# Side-chain choices for a nanobody against an HMA domain

The surface this nanobody covered comprised one face of a helix, the loop following it and the exposed edge of a β-strand, with the N-terminus and another loop at the rim. The target was an HMA domain-containing protein from Pseudomonadota. All structures and effects of replacements were inferred from a computer model, not measured.

Target sequence: MHRQLFKISGLNDAQCVRALANAIQDLPSVTHIDISAGNSEVDVEHGNFVSPEEILQAIVDAGFEAEYTAH

Starting nanobody: QVQLVESGGALVQPGGSLRLSCAASGFIPNVRHNRWYRQAPGKEREWVAGIKTSDGSTSYEDSVKGRFTISRDDARNTVYLQMNSLKPEDTAVYYCAKLVLITPGRFASYWGQGTQVTVSS

Predicted starting complex, target first:
Amino acid sequence: MHRQLFKISGLNDAQCVRALANAIQDLPSVTHIDISAGNSEVDVEHGNFVSPEEILQAIVDAGFEAEYTAH
Amino acid sequence: QVQLVESGGALVQPGGSLRLSCAASGFIPNVRHNRWYRQAPGKEREWVAGIKTSDGSTSYEDSVKGRFTISRDDARNTVYLQMNSLKPEDTAVYYCAKLVLITPGRFASYWGQGTQVTVSS
Repeated sequence: MHRQLFKISGLNDAQCVRALANAIQDLPSVTHIDISAGNSEVDVEHGNFVSPEEILQAIVDAGFEAEYTAH
Repeated sequence: QVQLVESGGALVQPGGSLRLSCAASGFIPNVRHNRWYRQAPGKEREWVAGIKTSDGSTSYEDSVKGRFTISRDDARNTVYLQMNSLKPEDTAVYYCAKLVLITPGRFASYWGQGTQVTVSS
């Protein structure tokens, strides 16, 4: 399993947190999600069948600005 | 507390079939996905199949599409993986997992201990 941290803009309220969670939870092989609105971050644990780029695309498609640092 | 237990793993010949079961020892609230993973010797654990709780939609890793079927029986609190046309490359320990909403914005997985599937002549 791999862990990836994303820095997120636009986490303004609980509805935004739910929308972000919904965008990520349906991705294959995602096993853990931890959204911190206070830190403007989301931490994702995932398997090999989803890439950090695909997670980022799901985040962006849900209406958030995001970035990550490759490991 | 609540435990997931896989069963049904066996030694089978190529082309054979198995049905794996994943039973929960009690109620788990807020399950969003039921999934199967497998881990072959010396490899990372990989996703195989999933079923979404809200609408029952299924998804599969490319190498098992058309051969494996995930299903659930809510009355028995059990998730199944039907594996047909088994190949030696399907040899692995198979794990069930439940992706659960813990609190708003936090999801985690419950895992079983695994069941061994061996496909060899």

Numbering runs sequentially along each chain and follows no antibody scheme. Each mutant was built from, and compared with, the best design up to that point, called the parent.

At the start, the binder's CDR3 paired with the target strand from Thr31 to Ile35, while CDR1 and CDR2 met the helix end and loop from Gln25 to Val30. Framework residues covered target Met1, Pro28, Ser29, Thr31 and Phe49.

## Around target Ile35 and Asp26

G105A, in CDR3, gave a large predicted gain. Gly105 had made a backbone hydrogen bond with target Ile35, and alanine kept it while resting its methyl group against the same residue. Binder Ser109 also picked up packing against target Thr31. The added nonpolar contact probably helped, and alanine's more restricted backbone may have steadied the strand pairing. This mutant became the parent.

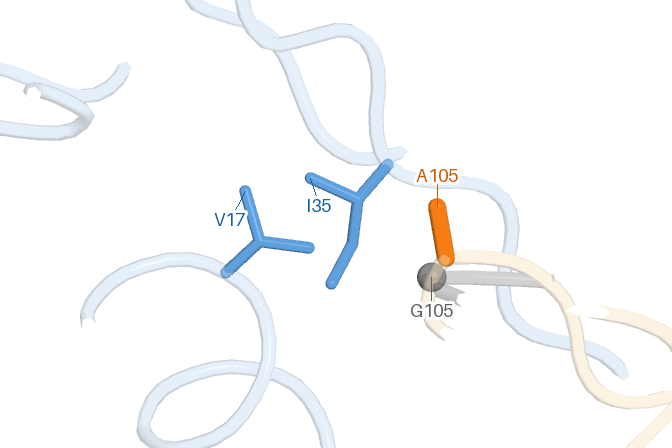
G105A beside target Val17 and Ile35, with the old side chain in gray, the new one in orange and target residues in blue. Here and below, any dashes link polar atoms that lie close in one sampled model; a bond that most other predictions lack is treated as absent in the text.

R32G + A105G was far less likely to bind, by the model. In the parent, binder Arg32 had only grazed target Gln25, while Ala105 lay against Ile35. The mutant could not be placed reliably on the target. Returning to glycine undid the earlier gain and could account for the loss, so the cost of removing Arg32 remained unknown.

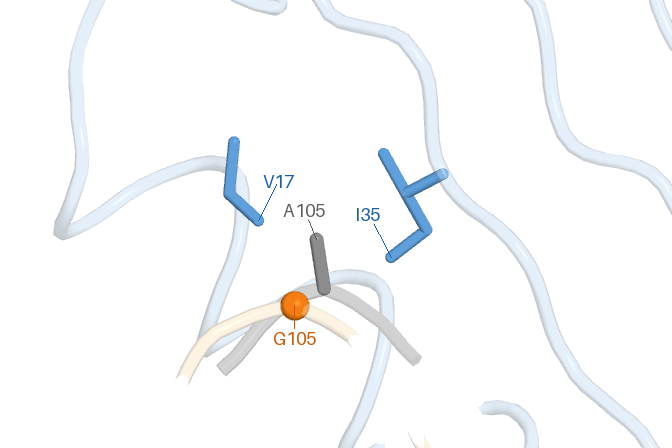
A105G near target Val17 and Ile35, with the mutant overlaid on the parent's pose.

K52G, in CDR2, produced a large predicted loss. Lys52 had lain against target Asp26 and formed a salt bridge with it, and without that side chain the model found no convincing arrangement for the complex. Glycine offers neither charge nor reach, which suggested that this acidic spot needed a positive partner.

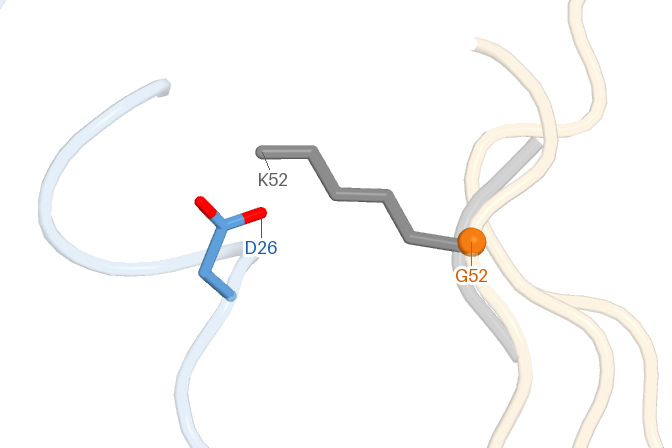
K52G and target Asp26, with the mutant superimposed on the parent's pose.

With A105T + S109T, the predicted loss was large. Both positions had paired with the target strand, Ala105 at Ile35 and Ser109 at Thr31, where the serine hydroxyl also bonded to the target backbone. The mutant's placement was too uncertain to read contacts from. Threonine branches close to the main chain and may have crowded the paired strands, although either replacement could have been responsible.

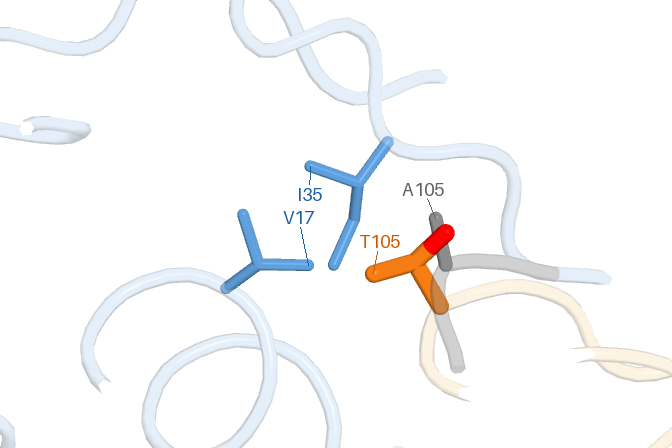
A105T near target Val17 and Ile35, shown on the parent's pose.

K52R + A105R made binding much less likely, by the model. Arg52 retained the salt bridge to target Asp26 but lacked the lysine's packing. Arg105 kept both the backbone bond and the packing with target Ile35. These modest contact changes did not readily explain so large a loss, and the effects of the two arginines could not be separated.

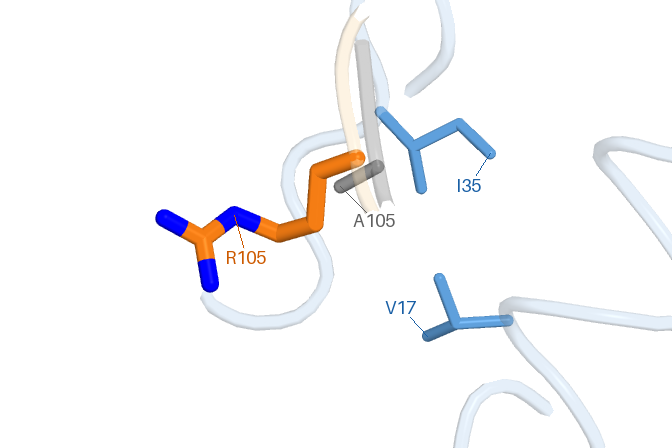
A105R alongside target Val17 and Ile35.

A105S on its own was a predicted loss. Like alanine, serine bonded through its backbone to target Ile35 and packed against it, so the contacts alone gave no explanation. One plausible reason is that a hydroxyl, which must shed water to be buried, suited the nonpolar surroundings of target Val17 and Ile35 less well than a plain methyl group. The parent kept Ala105.

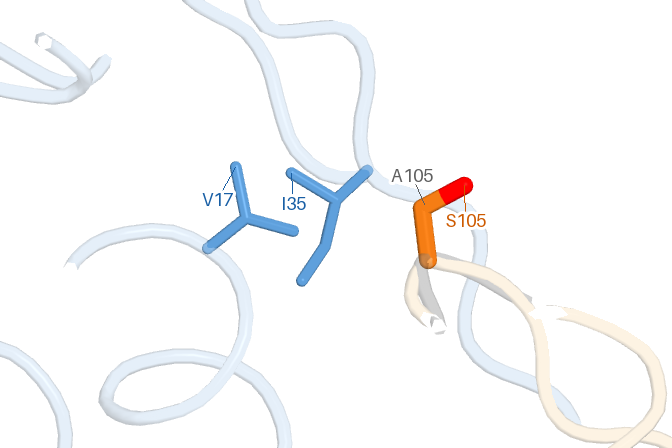
A105S next to target Val17 and Ile35.

## Where CDR3 meets the helix

F107I was more likely to bind, by the model. Phe107 had sat between the target's helix and strand, touching Ala21, Gln25 and Ile33. Isoleucine preserved that packing and the backbone pairing with Ile33, though a backbone hydrogen bond to target His32 disappeared. Binder Arg32 also settled against target Gln25. A compact aliphatic side chain with a strong preference for β-structure may have fitted this groove better than the ring. Ile107 was carried forward with Ala105.

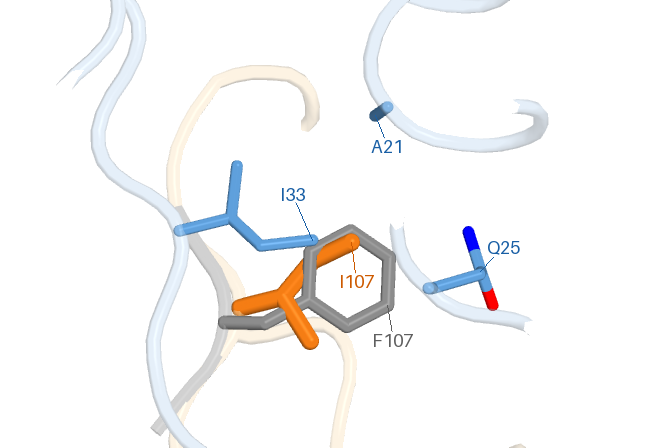
F107I among target Ala21, Gln25 and Ile33.

P104L led to a predicted loss. Proline had only brushed target Val17, Arg18 and Ala21, whereas leucine packed against Ala14 and Arg18. Closer contact was therefore no guarantee of improvement. Proline's value may have lain in shaping CDR3 just before the paired segment, and it stayed in the parent.

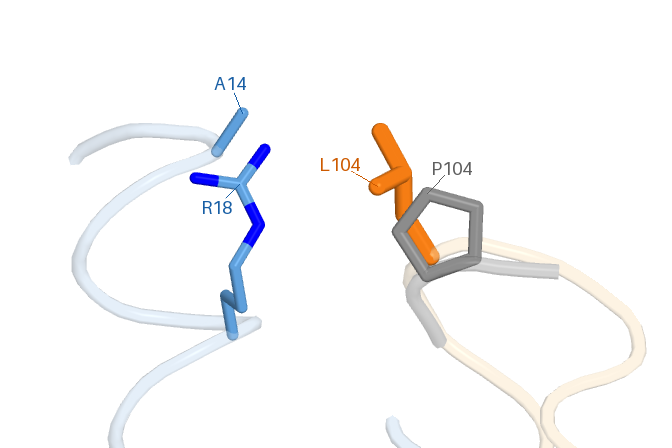
P104L with target Ala14 and Arg18.

## Target Gln25 and its surroundings

For R35K + L99G, the model predicted a large loss. Binder Arg35 had hydrogen-bonded to the backbone of target Gln25, Leu27 and Val30, while Leu99 leaned on Gln25 and Thr31. No dependable pose emerged for the mutant. Lysine keeps the charge but lacks arginine's broad, flat array of hydrogen-bond donors, and glycine removes the leucine's packing surface. Either change, or both, could have mattered.

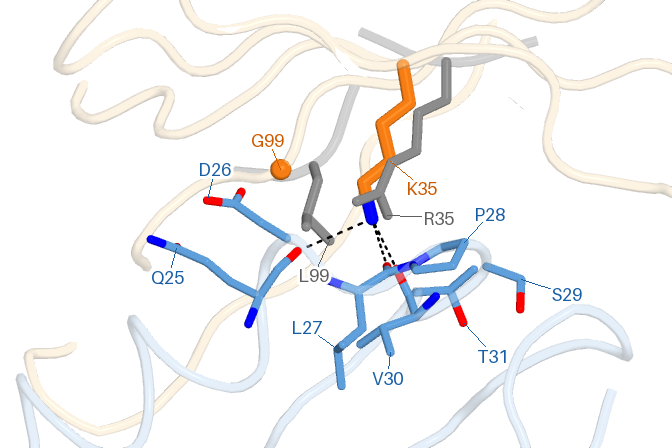
R35K + L99G beside the target segment from Gln25 to Thr31.

H33S + R35V left the nanobody far less likely to bind, by the model. Binder His33 had bonded to target Asp26 and the backbone of Gln25, next to the loop held by Arg35. The mutant had no well-defined position on the target. Serine was probably too short to stand in for histidine, and valine's side chain cannot donate hydrogen bonds, but their separate costs were unresolved.

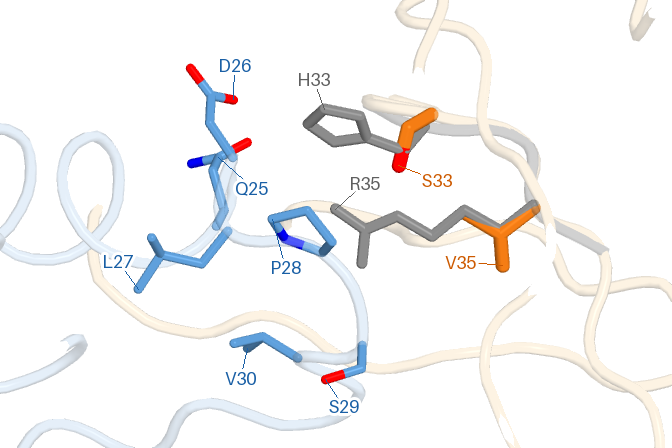
H33S + R35V by target Gln25 through Val30, overlaid on the parent's pose.

I107N brought a large predicted loss. Asparagine maintained backbone pairing and packing with target Ile33 and added hydrogen bonds to Gln25 and, through its backbone, His32. However, isoleucine's packing against Ala21 and Gln25 was gone. Elsewhere, binder Arg106 gained contact with target Asp34, and binder Glu44 lost a hydrogen bond to target His2. The new polar bonds apparently could not compensate for the hydrophobic filling that both phenylalanine and isoleucine had supplied.

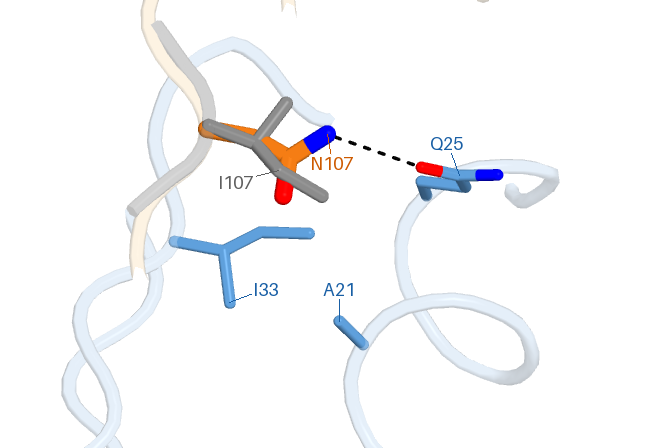
I107N amid target Ala21, Gln25 and Ile33.

By the model, R32Y + A105V was much less likely to bind. In this parent, binder Arg32 both touched and hydrogen-bonded to target Gln25, while Ala105 held its place on Ile35. The mutant could not be positioned with confidence. Valine branches like threonine and might have crowded the strand, but neither was tried alone at position 105, and replacing Arg32 could also explain the result.

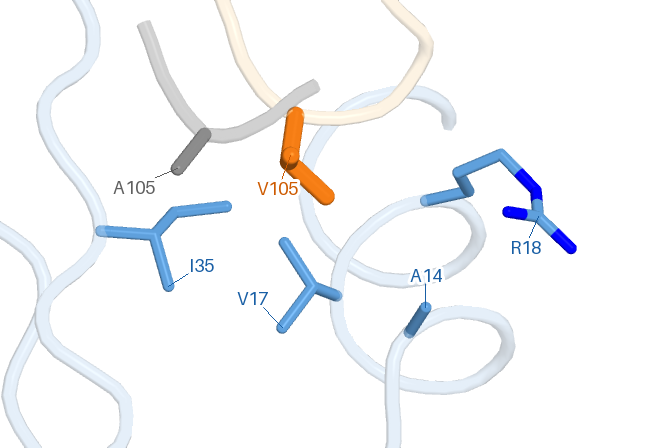
A105V near target Ala14, Val17, Arg18 and Ile35, shown on the parent's pose.

L99F resulted in a large predicted loss. Leucine had fitted against target Gln25 and Thr31, and with phenylalanine the model settled on no reliable complex. Since both side chains are hydrophobic, shape was the likelier problem: a larger, rigid ring may not have fitted the available space.

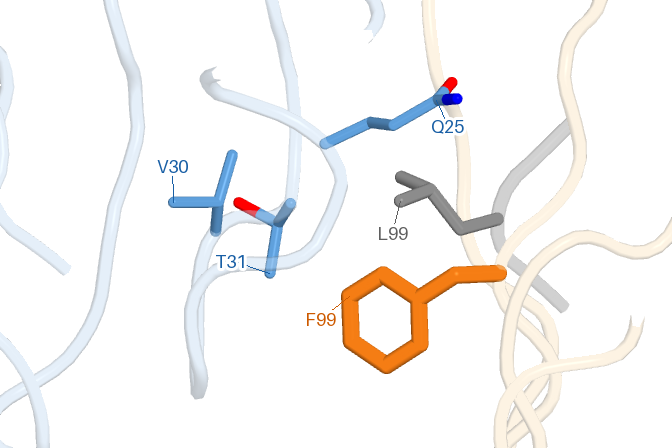
L99F beside target Gln25, Val30 and Thr31.

## The target's loop and strand edge

S109F was far less likely to bind than the parent, by the model. Ser109 had nestled against target Thr31, bonding to its backbone through both main chain and hydroxyl. The mutant yielded no trustworthy pose. Phenylalanine removed the hydroxyl and added considerable bulk where the chains ran close together, which probably disrupted the pairing.

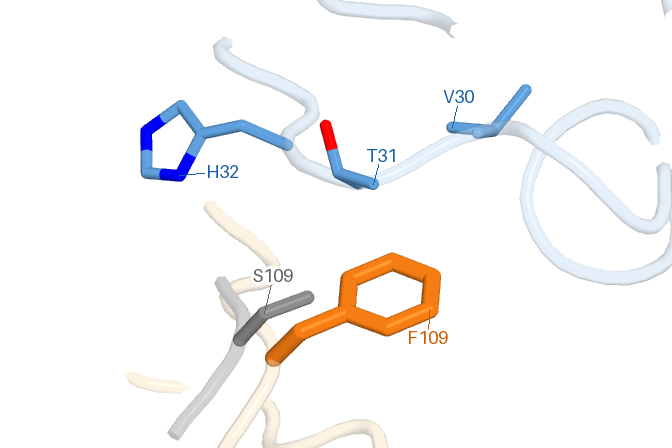
S109F next to target Val30, Thr31 and His32.

R35L caused a large predicted loss. Leucine's side chain could not reproduce arginine's hydrogen bonds to the backbone of target Gln25, Leu27 and Val30, and the binder's placement became uncertain. This single replacement isolated position 35, supporting the idea that the loop's carbonyl oxygens needed a long hydrogen-bond donor.

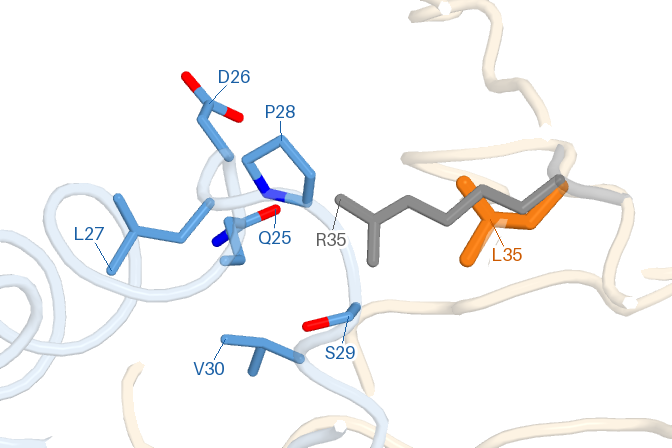
R35L facing target Gln25 through Val30, superimposed on the parent's pose.

R35Y + P104L also came out as a large predicted loss. Tyr35 packed against target Ser29 and Val30 and bonded to the Val30 backbone, but the bonds to Gln25 and Leu27 were lost. Binder Tyr37 gained a bond to the backbone of target Ser29, while binder His33 lost its bond to Asp26 and Leu99 its packing against Gln25. Leu104 only skimmed target Ala14, Val17 and Arg18. Because P104L alone had cost less, the tyrosine probably added to the damage by loosening the hold on the helix end.

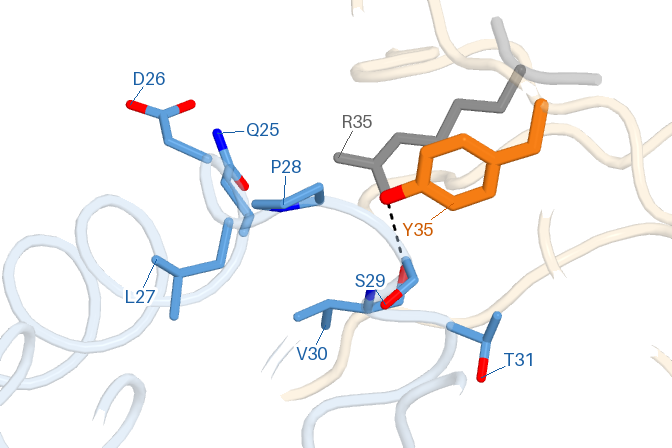
R35Y alongside the target segment from Gln25 to Thr31.

R106S made the design much less likely to bind, by the model. Arg106 had made only glancing contact with target His32, Ile33 and Asp34, whereas serine formed a hydrogen bond to Asp34. The direct contacts did not explain the loss. Arginine may have offered longer-range attraction to Asp34, or enough bulk to shelter the paired backbones from water.

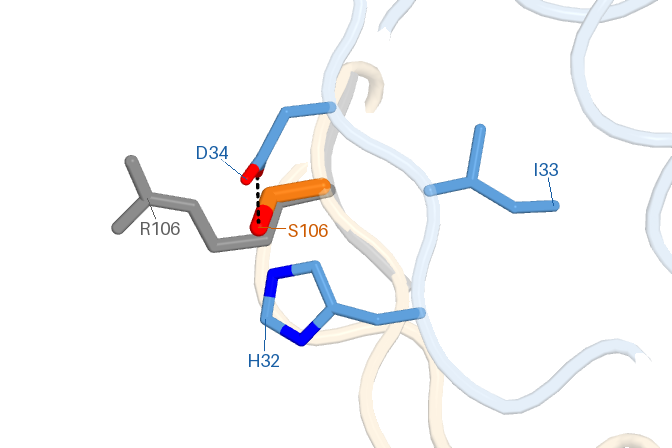
R106S near target His32, Ile33 and Asp34.

R106F + A108D gave a predicted gain. Phe106 lay across target His32 and Asp34, which arginine had scarcely reached. Asp108 hydrogen-bonded to target His32, where alanine had made only faint contact with Thr31 and His32. A positive charge at position 106 was thus dispensable in this combination, and covering the strand may have mattered more. Neither replacement was tested alone, so neither could take the credit. Both were kept.

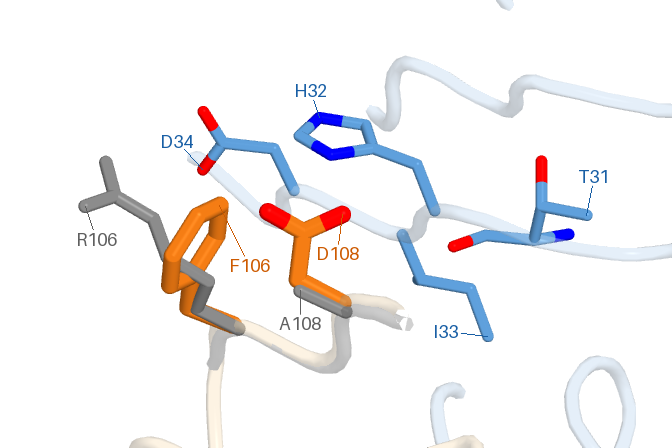
R106F + A108D along target Thr31, His32, Ile33 and Asp34.

## The interface as a whole

The best design carried G105A + R106F + F107I + A108D. By the model, it was far more likely to bind than the starting nanobody, and its interface was predicted with confidence.

Final sequence: QVQLVESGGALVQPGGSLRLSCAASGFIPNVRHNRWYRQAPGKEREWVAGIKTSDGSTSYEDSVKGRFTISRDDARNTVYLQMNSLKPEDTAVYYCAKLVLITPAFIDSYWGQGTQVTVSS

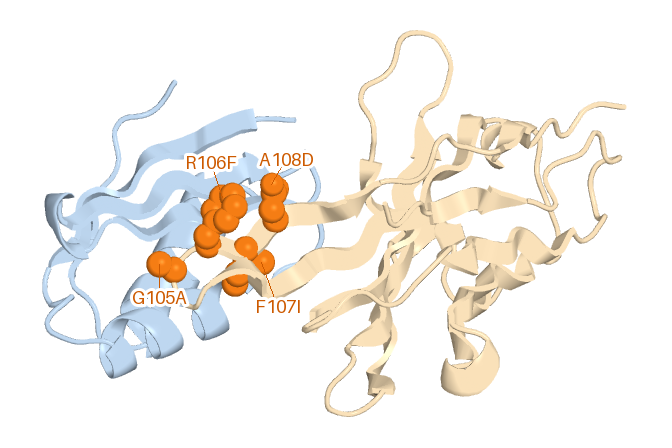
The whole final complex, with the target in pale blue, the binder in pale orange and side chains that differ from the start as orange spheres.

The predictions favored a CDR3 paired with the target's strand edge through the backbones of binder positions 105, 107 and 109. Alanine suited 105 beside target Ile35, a hydrophobic side chain (isoleucine ahead of phenylalanine) suited 107 between helix and strand, and a small serine suited 109 at target Thr31. Between them, Phe106 and Asp108 were favored as a pair over target His32 and Asp34, with proline preferred at 104 and leucine at 99.

At the helix end and loop, the favored binder was polar: Arg35 for the target's backbone carbonyls, Lys52 for Asp26, and Arg32 and His33 around Gln25, although those two were never varied alone. Framework Tyr37, Trp47, Glu61 and Trp111 completed the modelled interface but went untested.

The predictions argued against replacing binder Arg35, stripping the side chain from 52, putting glycine or serine at 105, shrinking 106 to serine, making 107 polar, or placing an aromatic ring at 99 or 109. On this surface, a new hydrogen bond or closer packing did not by itself signal a predicted gain.